Our target is a putative addiction module antidote protein from Myxococcia, with this sequence: MMPRRGRSYEETLFERLRDHEYAVEYLNAVLASDGPDATGTFLAALRSVAKAQELTMVELARDAELGRQALYRSLSQEGNPELDTLTRVLRELGLRLAVESAA

We started from this 71-residue minibinder: GPTLDELEEHLLEIAFNNKPVEEFLKAMNEAIEIAKENKSEEEAKDFEEEAKALFKQFLEIRGVDPKKYFQ

Structure prediction before any mutation:
């Protein structure tokens, strides 16, 4: 397998995100960050994980039983998904929410 | 030829990657024409309605007045 000329950091990240355990660590690291747009950063990370698993947004919407517009609104940079929406999306990525004590 | 799902996925990718409004509009109009040329009248009409609804939502999320593109 030969890389194309000019491979970006983003392309390399998608290869690593195919590893399910790496994806979990990546998402948890994003959640642990305290940046000014923590929600938007997390939602972008979810889209990256879906892309790495070769799950299209149309498939994700269908499998999560969401309308396509609802998915776009929920997972856009400025989205604010309800807990149920987030849980459905995570389930289709093979993930679930868990609560840990804060250190 | 592309399926309706593939056409819609292309539009969603444009929307999620914050591409310029003109890029979405051009891609949407091309996808609508492909649907009209290759699918049943009912399927093409449904696709056009969904694509325009997505475009309106894309404009709203970006703070663009939809009246610039719709009556």
């Amino acid at each position: 397998m030969m890389p194309r000329r000019g491979r970006s950091y983003e392309e390399t990240l998608f290869e690593r995100l195919r590893d399910h355990e790496y994806a979990v660590e990546y998402l948890n690291a994003v959640l642990a960050s305290d940046g000014p747009d923590a929600t938007g950063t997390f939602l972008a990370a979810l889209r990256s994980v879906a892309k790495a698993q070769e799950l299209t947004m149309v498939e994700l919407a269908r499998d999560a039983e969401l309308g396509r517009q609802a998915l776009y609104r929920s997972l856009s940079q400025e989205g604010n998904p309800e807990l149920d929406t987030l849980t459905r999306v995570l389930r289709e990525l093979g993930l679930r929410l868990a609560v840990e004590s804060a250190a | 030829g592309p399926t309706l799902d593939e056409l819609e996925e292309h539009l969603l990718e444009i929307a999620f990657n914050n591409k310029p409004v003109e890029e979405f509009l051009k891609a949407m109009n091309e996808a609508i024409e492909i649907a009209k040329e290759n699918k049943s009248e009912e399927e093409a009409k449904d696709f056009e309605e969904e694509a325009k609804a997505l475009f309106k939502q894309f404009l709203e999320i970006r703070g663009v007045d939809p009246k610039k593109y719709f009556q």

The site was largely helical, with the target's M57, V58, Y72 and L75 lying among its arginines R47, R62, R68 and R73. From the binder's first helix, D5, E8 and E9 met the target's T56 to V58, R62 and R68, while L12, A15 and F16 lay against a surface that included the target's M57 and Y72. From the third helix, the binder's L54, Q57, F58 and I61 gathered around that same tyrosine. All structures and effects here come from computational prediction, and real binding could differ.

Each mutant was compared with the baseline, meaning the best design up to that point. We begin with A15P, in the first helix, which was predicted to weaken binding. Alanine had rested against the target's Y72, and with proline the binder could not be placed reliably on the target. Proline lacks the backbone NH that a helix uses for hydrogen bonding, so it may have distorted this segment. The starting design remained the baseline.

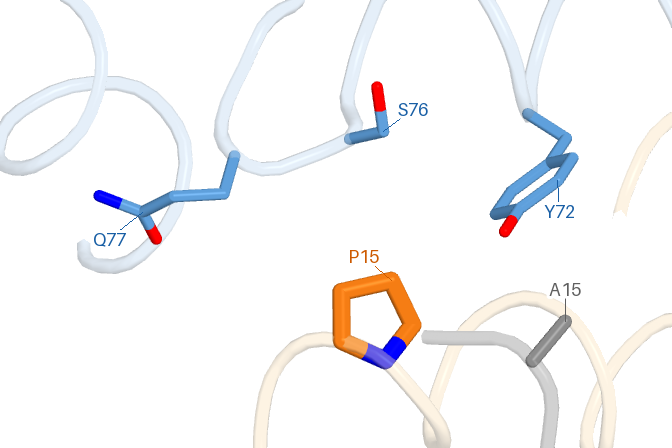
A15P is laid onto the earlier pose, with the old side chain in gray, the new one in orange and the target's Y72, S76 and Q77 in blue. The close-ups each come from a single predicted structure, whose polar contacts are dashed; some don't hold up in repeat predictions, and the text doesn't count them.

Next door, I14L was predicted to strengthen binding greatly. Neither isoleucine nor leucine kept any consistent contact with the target. Elsewhere, the binder's Q57 gained a hydrogen bond to the target's R73, while the binder's D5 lost its salt bridge to the target's R68. Those shifts hardly explain so large an effect, though leucine generally suits a helix better than isoleucine and may have steadied the fold. This mutant became the baseline.

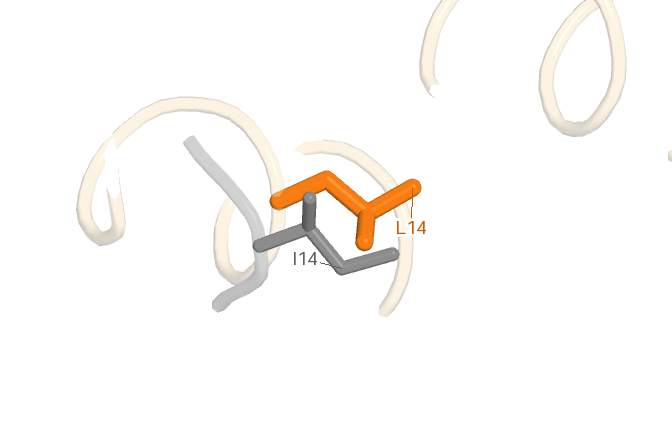
I14L is shown close up, with no target residue near enough to be drawn.

For F16Q, the prediction was strongly deleterious. The phenylalanine had reached from the first helix to the target's R47, M57, Y72, L75 and S76, whereas the mutant had no dependable bound arrangement. A polar amide was presumably a poor substitute for an aromatic ring on this largely hydrophobic patch, and F16 stayed.

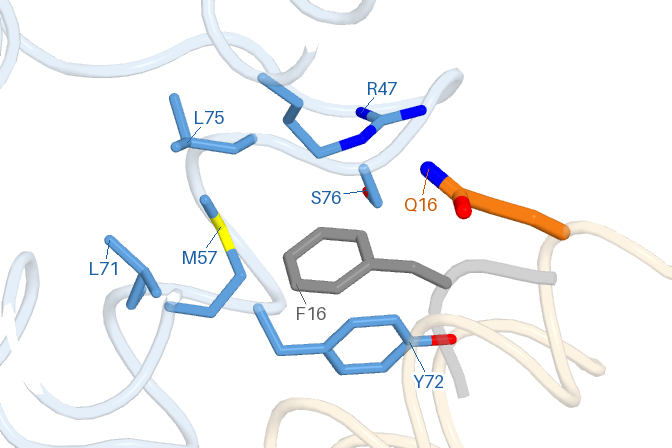
F16Q is overlaid on the earlier pose among the target's R47, M57, L71, Y72, L75 and S76.

Over in the third helix, I61K was predicted to weaken binding severely. In the baseline, isoleucine lay against the target's Y72, R73 and E78. With lysine, the binder's position became uncertain. You might imagine lysine pairing with the target's E78, but the loss of a compact hydrophobic group, or a positive charge beside its R73, probably mattered more. The mutation was dropped.

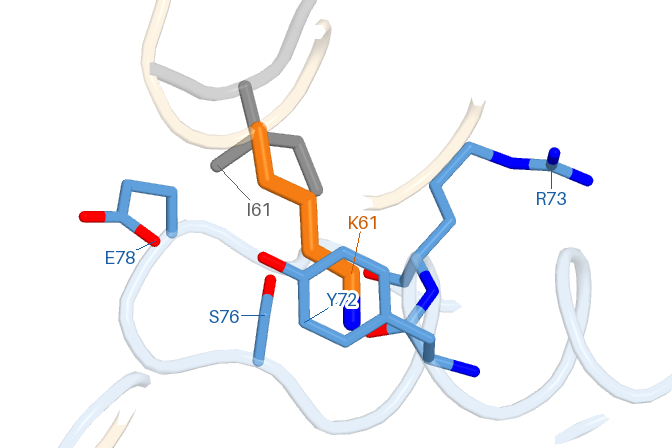
I61K is superimposed on the earlier pose beside the target's Y72, R73, S76 and E78.

The next mutant combined L12F in the first helix with L54T in the third, and the pair was predicted to be highly deleterious. Phenylalanine 12 kept leucine's contacts with the target's M57, V58 and R68 and added Y72. Leucine 54 had sat against that tyrosine, but threonine only grazed it and the target's Q69. The binder's E50 and A53 also picked up contacts with that glutamine. Crowding at 12 or poorer packing at 54 could have been responsible, and we cannot separate them here. Neither mutation was kept.

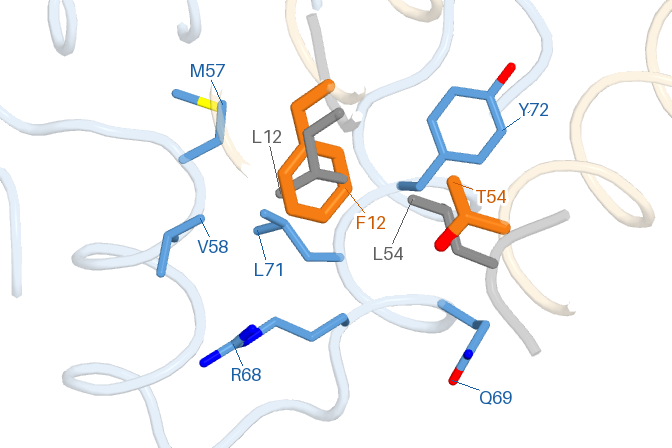
L12F and L54T appear with the target's M57, V58, R68, Q69, L71 and Y72.

E8M, in the first helix, was predicted to be beneficial. Glutamate had lain along the target's R68 and formed a salt bridge with it. Methionine gave up the charge pair but kept the packing and also reached the target's V58. Meanwhile, the binder's D5 recovered its salt bridge to the target's R68. A plausible reading is that D5 could satisfy the arginine's charge while position 8 covered nonpolar surface. E8M joined I14L in the baseline.

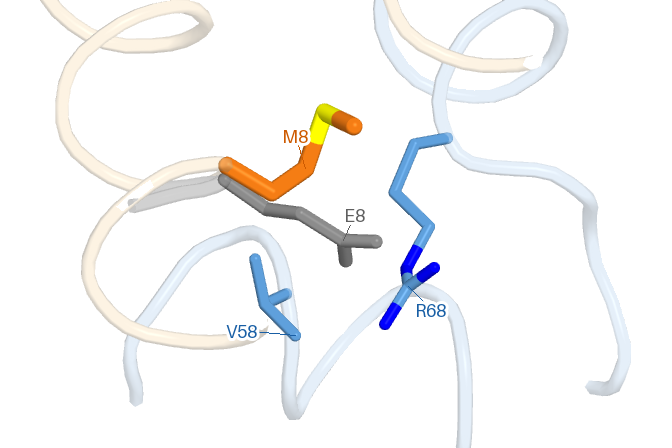
E8M is shown beside the target's V58 and R68.

Then came A53G with Q57I, both in the third helix, and together they were predicted to strengthen binding. Position 53 only brushed the target's Q69, before and after. At 57, isoleucine lost glutamine's hydrogen bonds to the target's Q69 and R73 but still nestled against both, and against Y72. The binder's E50 gained a backbone hydrogen bond with the target's Q69, and the binder's E60 a salt bridge to the target's R73. Hydrophobic packing flanked by polar contacts may have suited this surface, although neither mutation can take the credit alone. Both were carried forward.

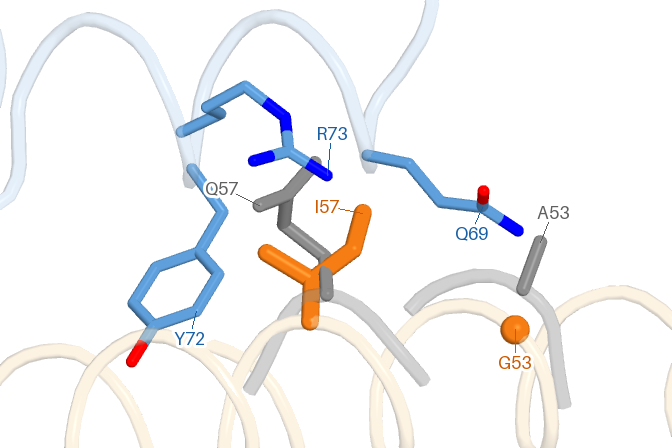
A53G and Q57I are drawn with the target's Q69, Y72 and R73.

Further along that helix, E60R was predicted to weaken binding. The glutamate's salt bridge to the target's R73 disappeared, and arginine found no lasting partner on the target. Losing that charge pair was the likely cost, and the baseline kept E60.

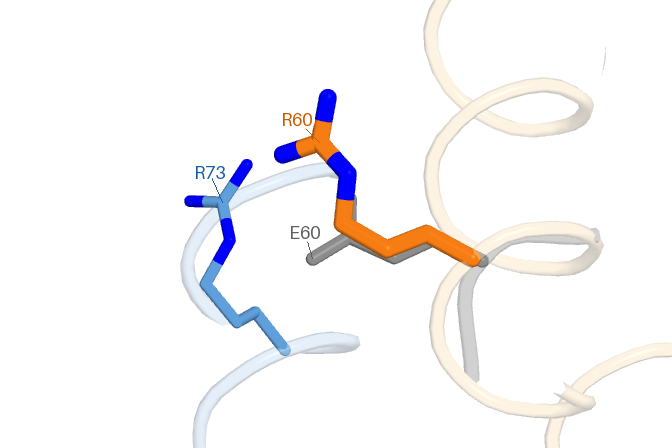
E60R is shown with the target's R73.

With L54F, also in the third helix, predicted binding weakened sharply. Leucine had contacted the target's Y72, and the larger ring reached its R68 and Q69 as well. But in the binder's first helix, M8 came away from the target's R68 and L12 from the target's M57. Extra bulk on one helix seems to have spoiled the fit of the other, so L54 stayed.

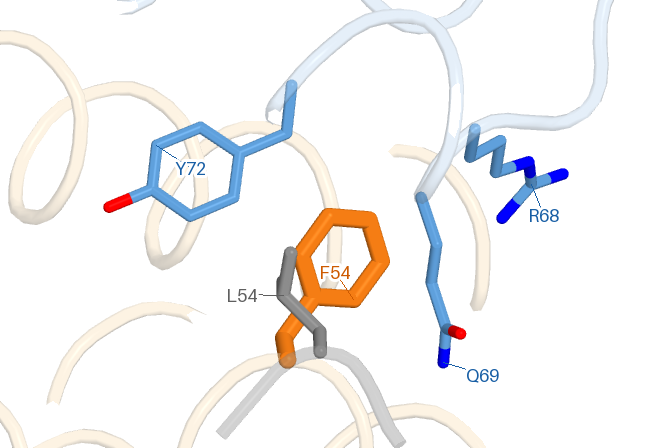
L54F appears alongside the target's R68, Q69 and Y72.

Back in the first helix, D5G and E9K together were predicted to be strongly deleterious. Aspartate 5 had touched the target's V58 and formed salt bridges with its R62 and R68, and glycine kept none of this. Glutamate 9 had packed along the target's T56, M57 and V58, hydrogen bonding to the backbone of M57 and V58. Lysine retained only the packing against T56 and V58. The combined loss of polar anchors, with more positive charge near an arginine-rich site, could explain the result. Both mutations were discarded.

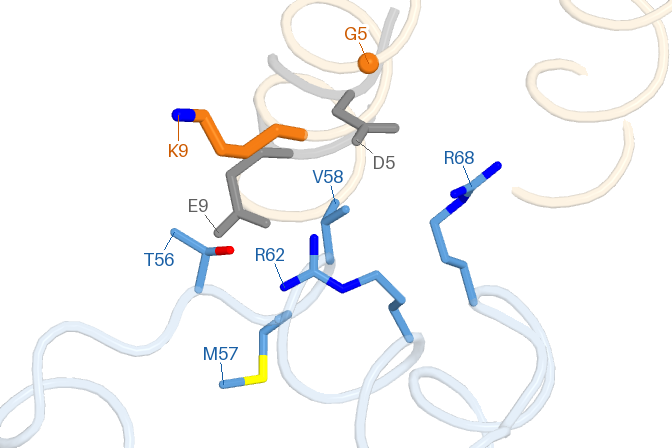
D5G and E9K are shown with the target's T56, M57, V58, R62 and R68.

E9P on its own was predicted to weaken binding greatly. Of glutamate's contacts, proline kept only the one with the target's V58, and the backbone hydrogen bonds were gone. The binder's D5 and M8 slipped off that valine, and D5 lost its salt bridge to the target's R68. Both lysine and proline had removed the same hydrogen bonds, which suggests that these mattered, though proline may also have bent the helix. E9 stayed.

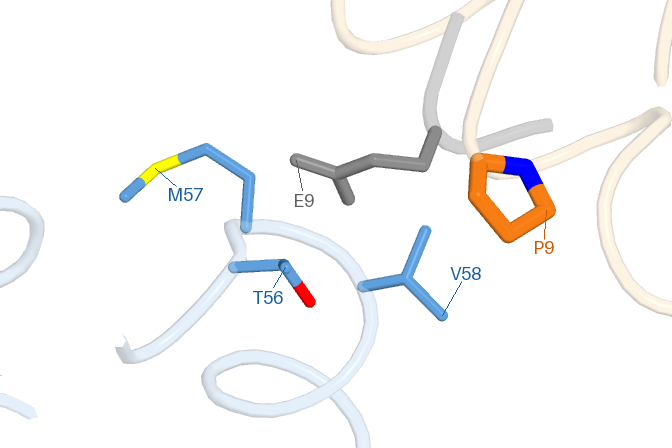
E9P is drawn next to the target's T56, M57 and V58.

Returning to position 8, M8I was predicted to be neutral. Isoleucine lay against the target's V58 and R68 just as methionine had, and the binder's L12 gained a contact with the target's Y72. Either hydrophobic shape apparently served here, and the baseline kept methionine.

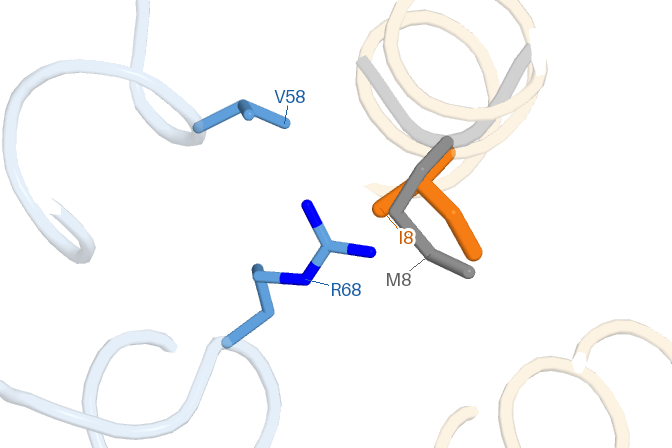
M8I appears with the target's V58 and R68.

In the third helix, the mutation E50Y was predicted to be very deleterious. Tyrosine preserved the backbone hydrogen bond with the target's Q69, but replaced the salt bridge to its R68 with simple packing. That arginine also lost its salt bridge with the binder's D5 and its contact with the binder's M8. The ring may have disturbed the whole arrangement around the arginine, and it was not kept.

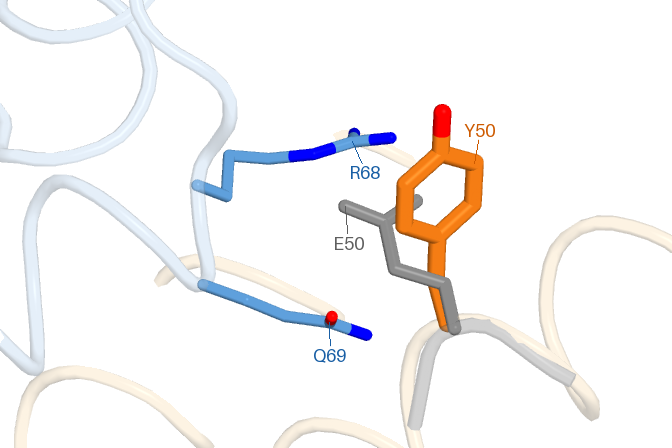
E50Y is shown beside the target's R68 and Q69.

A large weakening of binding was predicted for L12W, in the first helix. Leucine had touched the target's M57 and R68, and tryptophan extended to L71 and Y72 too, while the binder's M8 lost contact with the target's R68. As in the mutant containing L12F, a larger ring touched more of the target without improving the design, which suggests limited room. L12 stayed.

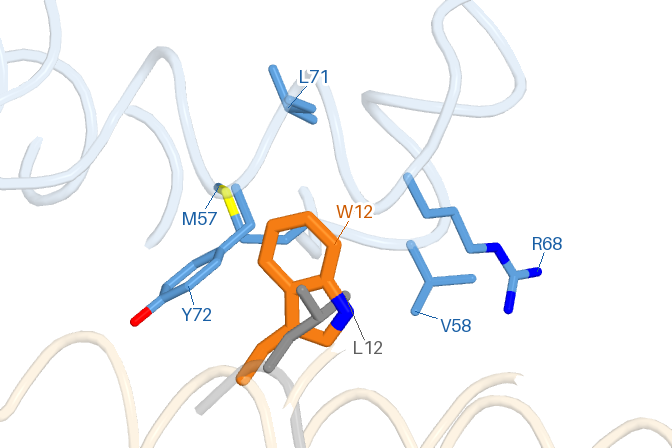
L12W is drawn among the target's M57, V58, R68, L71 and Y72.

One turn along, A15V was predicted to be strongly deleterious. Valine did not maintain alanine's contact with the target's Y72. The binder's F16 lost that tyrosine too, and the binder's L12 traded the target's M57 for it. Taken with A15P, this suggests that position 15 needed a small residue comfortable in a helix. Alanine was retained.

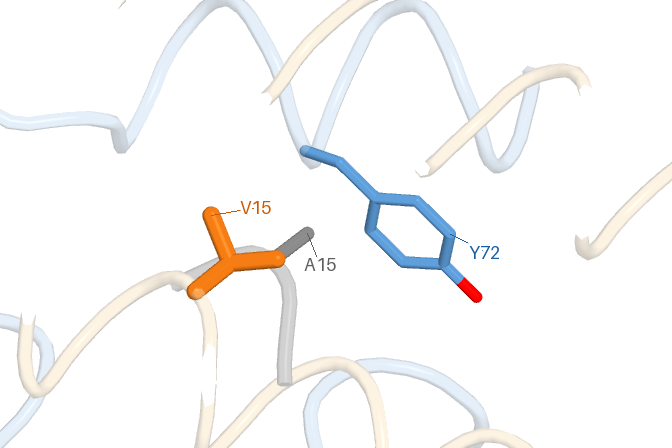
A15V is shown with the target's Y72.

E60F, in the third helix, was predicted to weaken binding severely. The salt bridge to the target's R73 was lost, and phenylalanine made only glancing contact with that arginine. Both replacements at 60 thus pointed to the value of the charge pair, although the contacts do not explain why this one cost more. The baseline was unchanged.

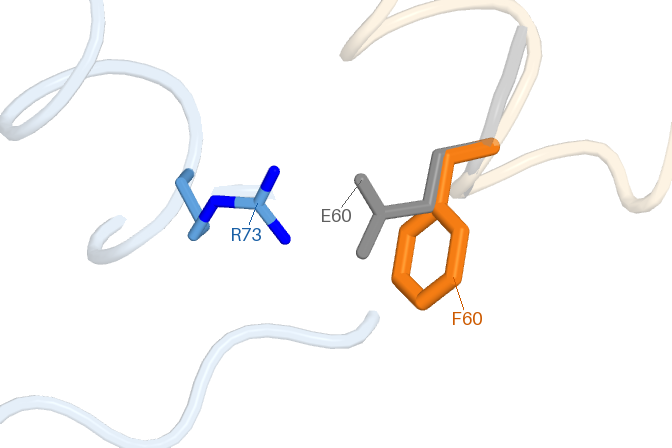
E60F appears beside the target's R73.

The best design overall carried E8M, I14L, A53G and Q57I. Its interface was modelled with confidence, and it was predicted to bind far more strongly than the starting design.

Here is its sequence: GPTLDELMEHLLELAFNNKPVEEFLKAMNEAIEIAKENKSEEEAKDFEEEAKGLFKIFLEIRGVDPKKYFQ

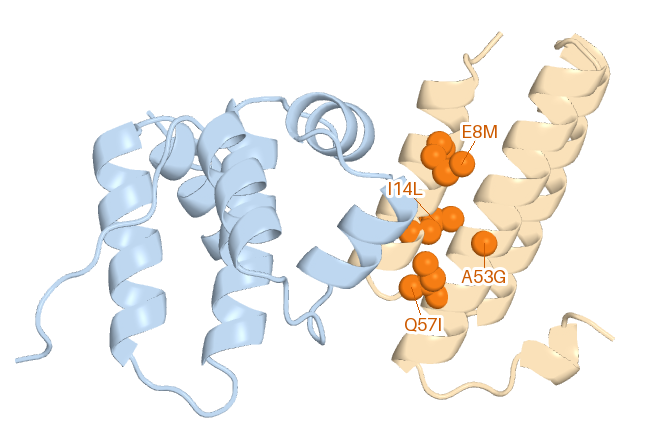
The whole final complex shows the target in pale blue and the binder in pale orange, with orange spheres marking the side chains changed by E8M, I14L, A53G and Q57I.

So what does this target want from a binder? The predictions favored a closely fitted hydrophobic center over the target's M57 and Y72. On the binder, that meant aromatic F16, small A15, leucines at 12 and 54, and isoleucine at 61, along with F58, which was never varied. Isoleucine at 57 was favored too, but was tested only together with glycine at 53. Position 8 accepted methionine or isoleucine, and leucine was preferred to isoleucine at 14, outside the direct contacts.

Around that center, the predictions favored acidic binder residues: D5 facing the target's R62 and R68, E50 facing its R68, E60 facing its R73, and E9 bonding to its backbone at M57 and V58. They argued against removing those acids, putting proline in the first helix, or placing polar or charged side chains at 16 and 61. They also argued against extra bulk at 12, 15 and 54, even where the larger side chain touched more of the target.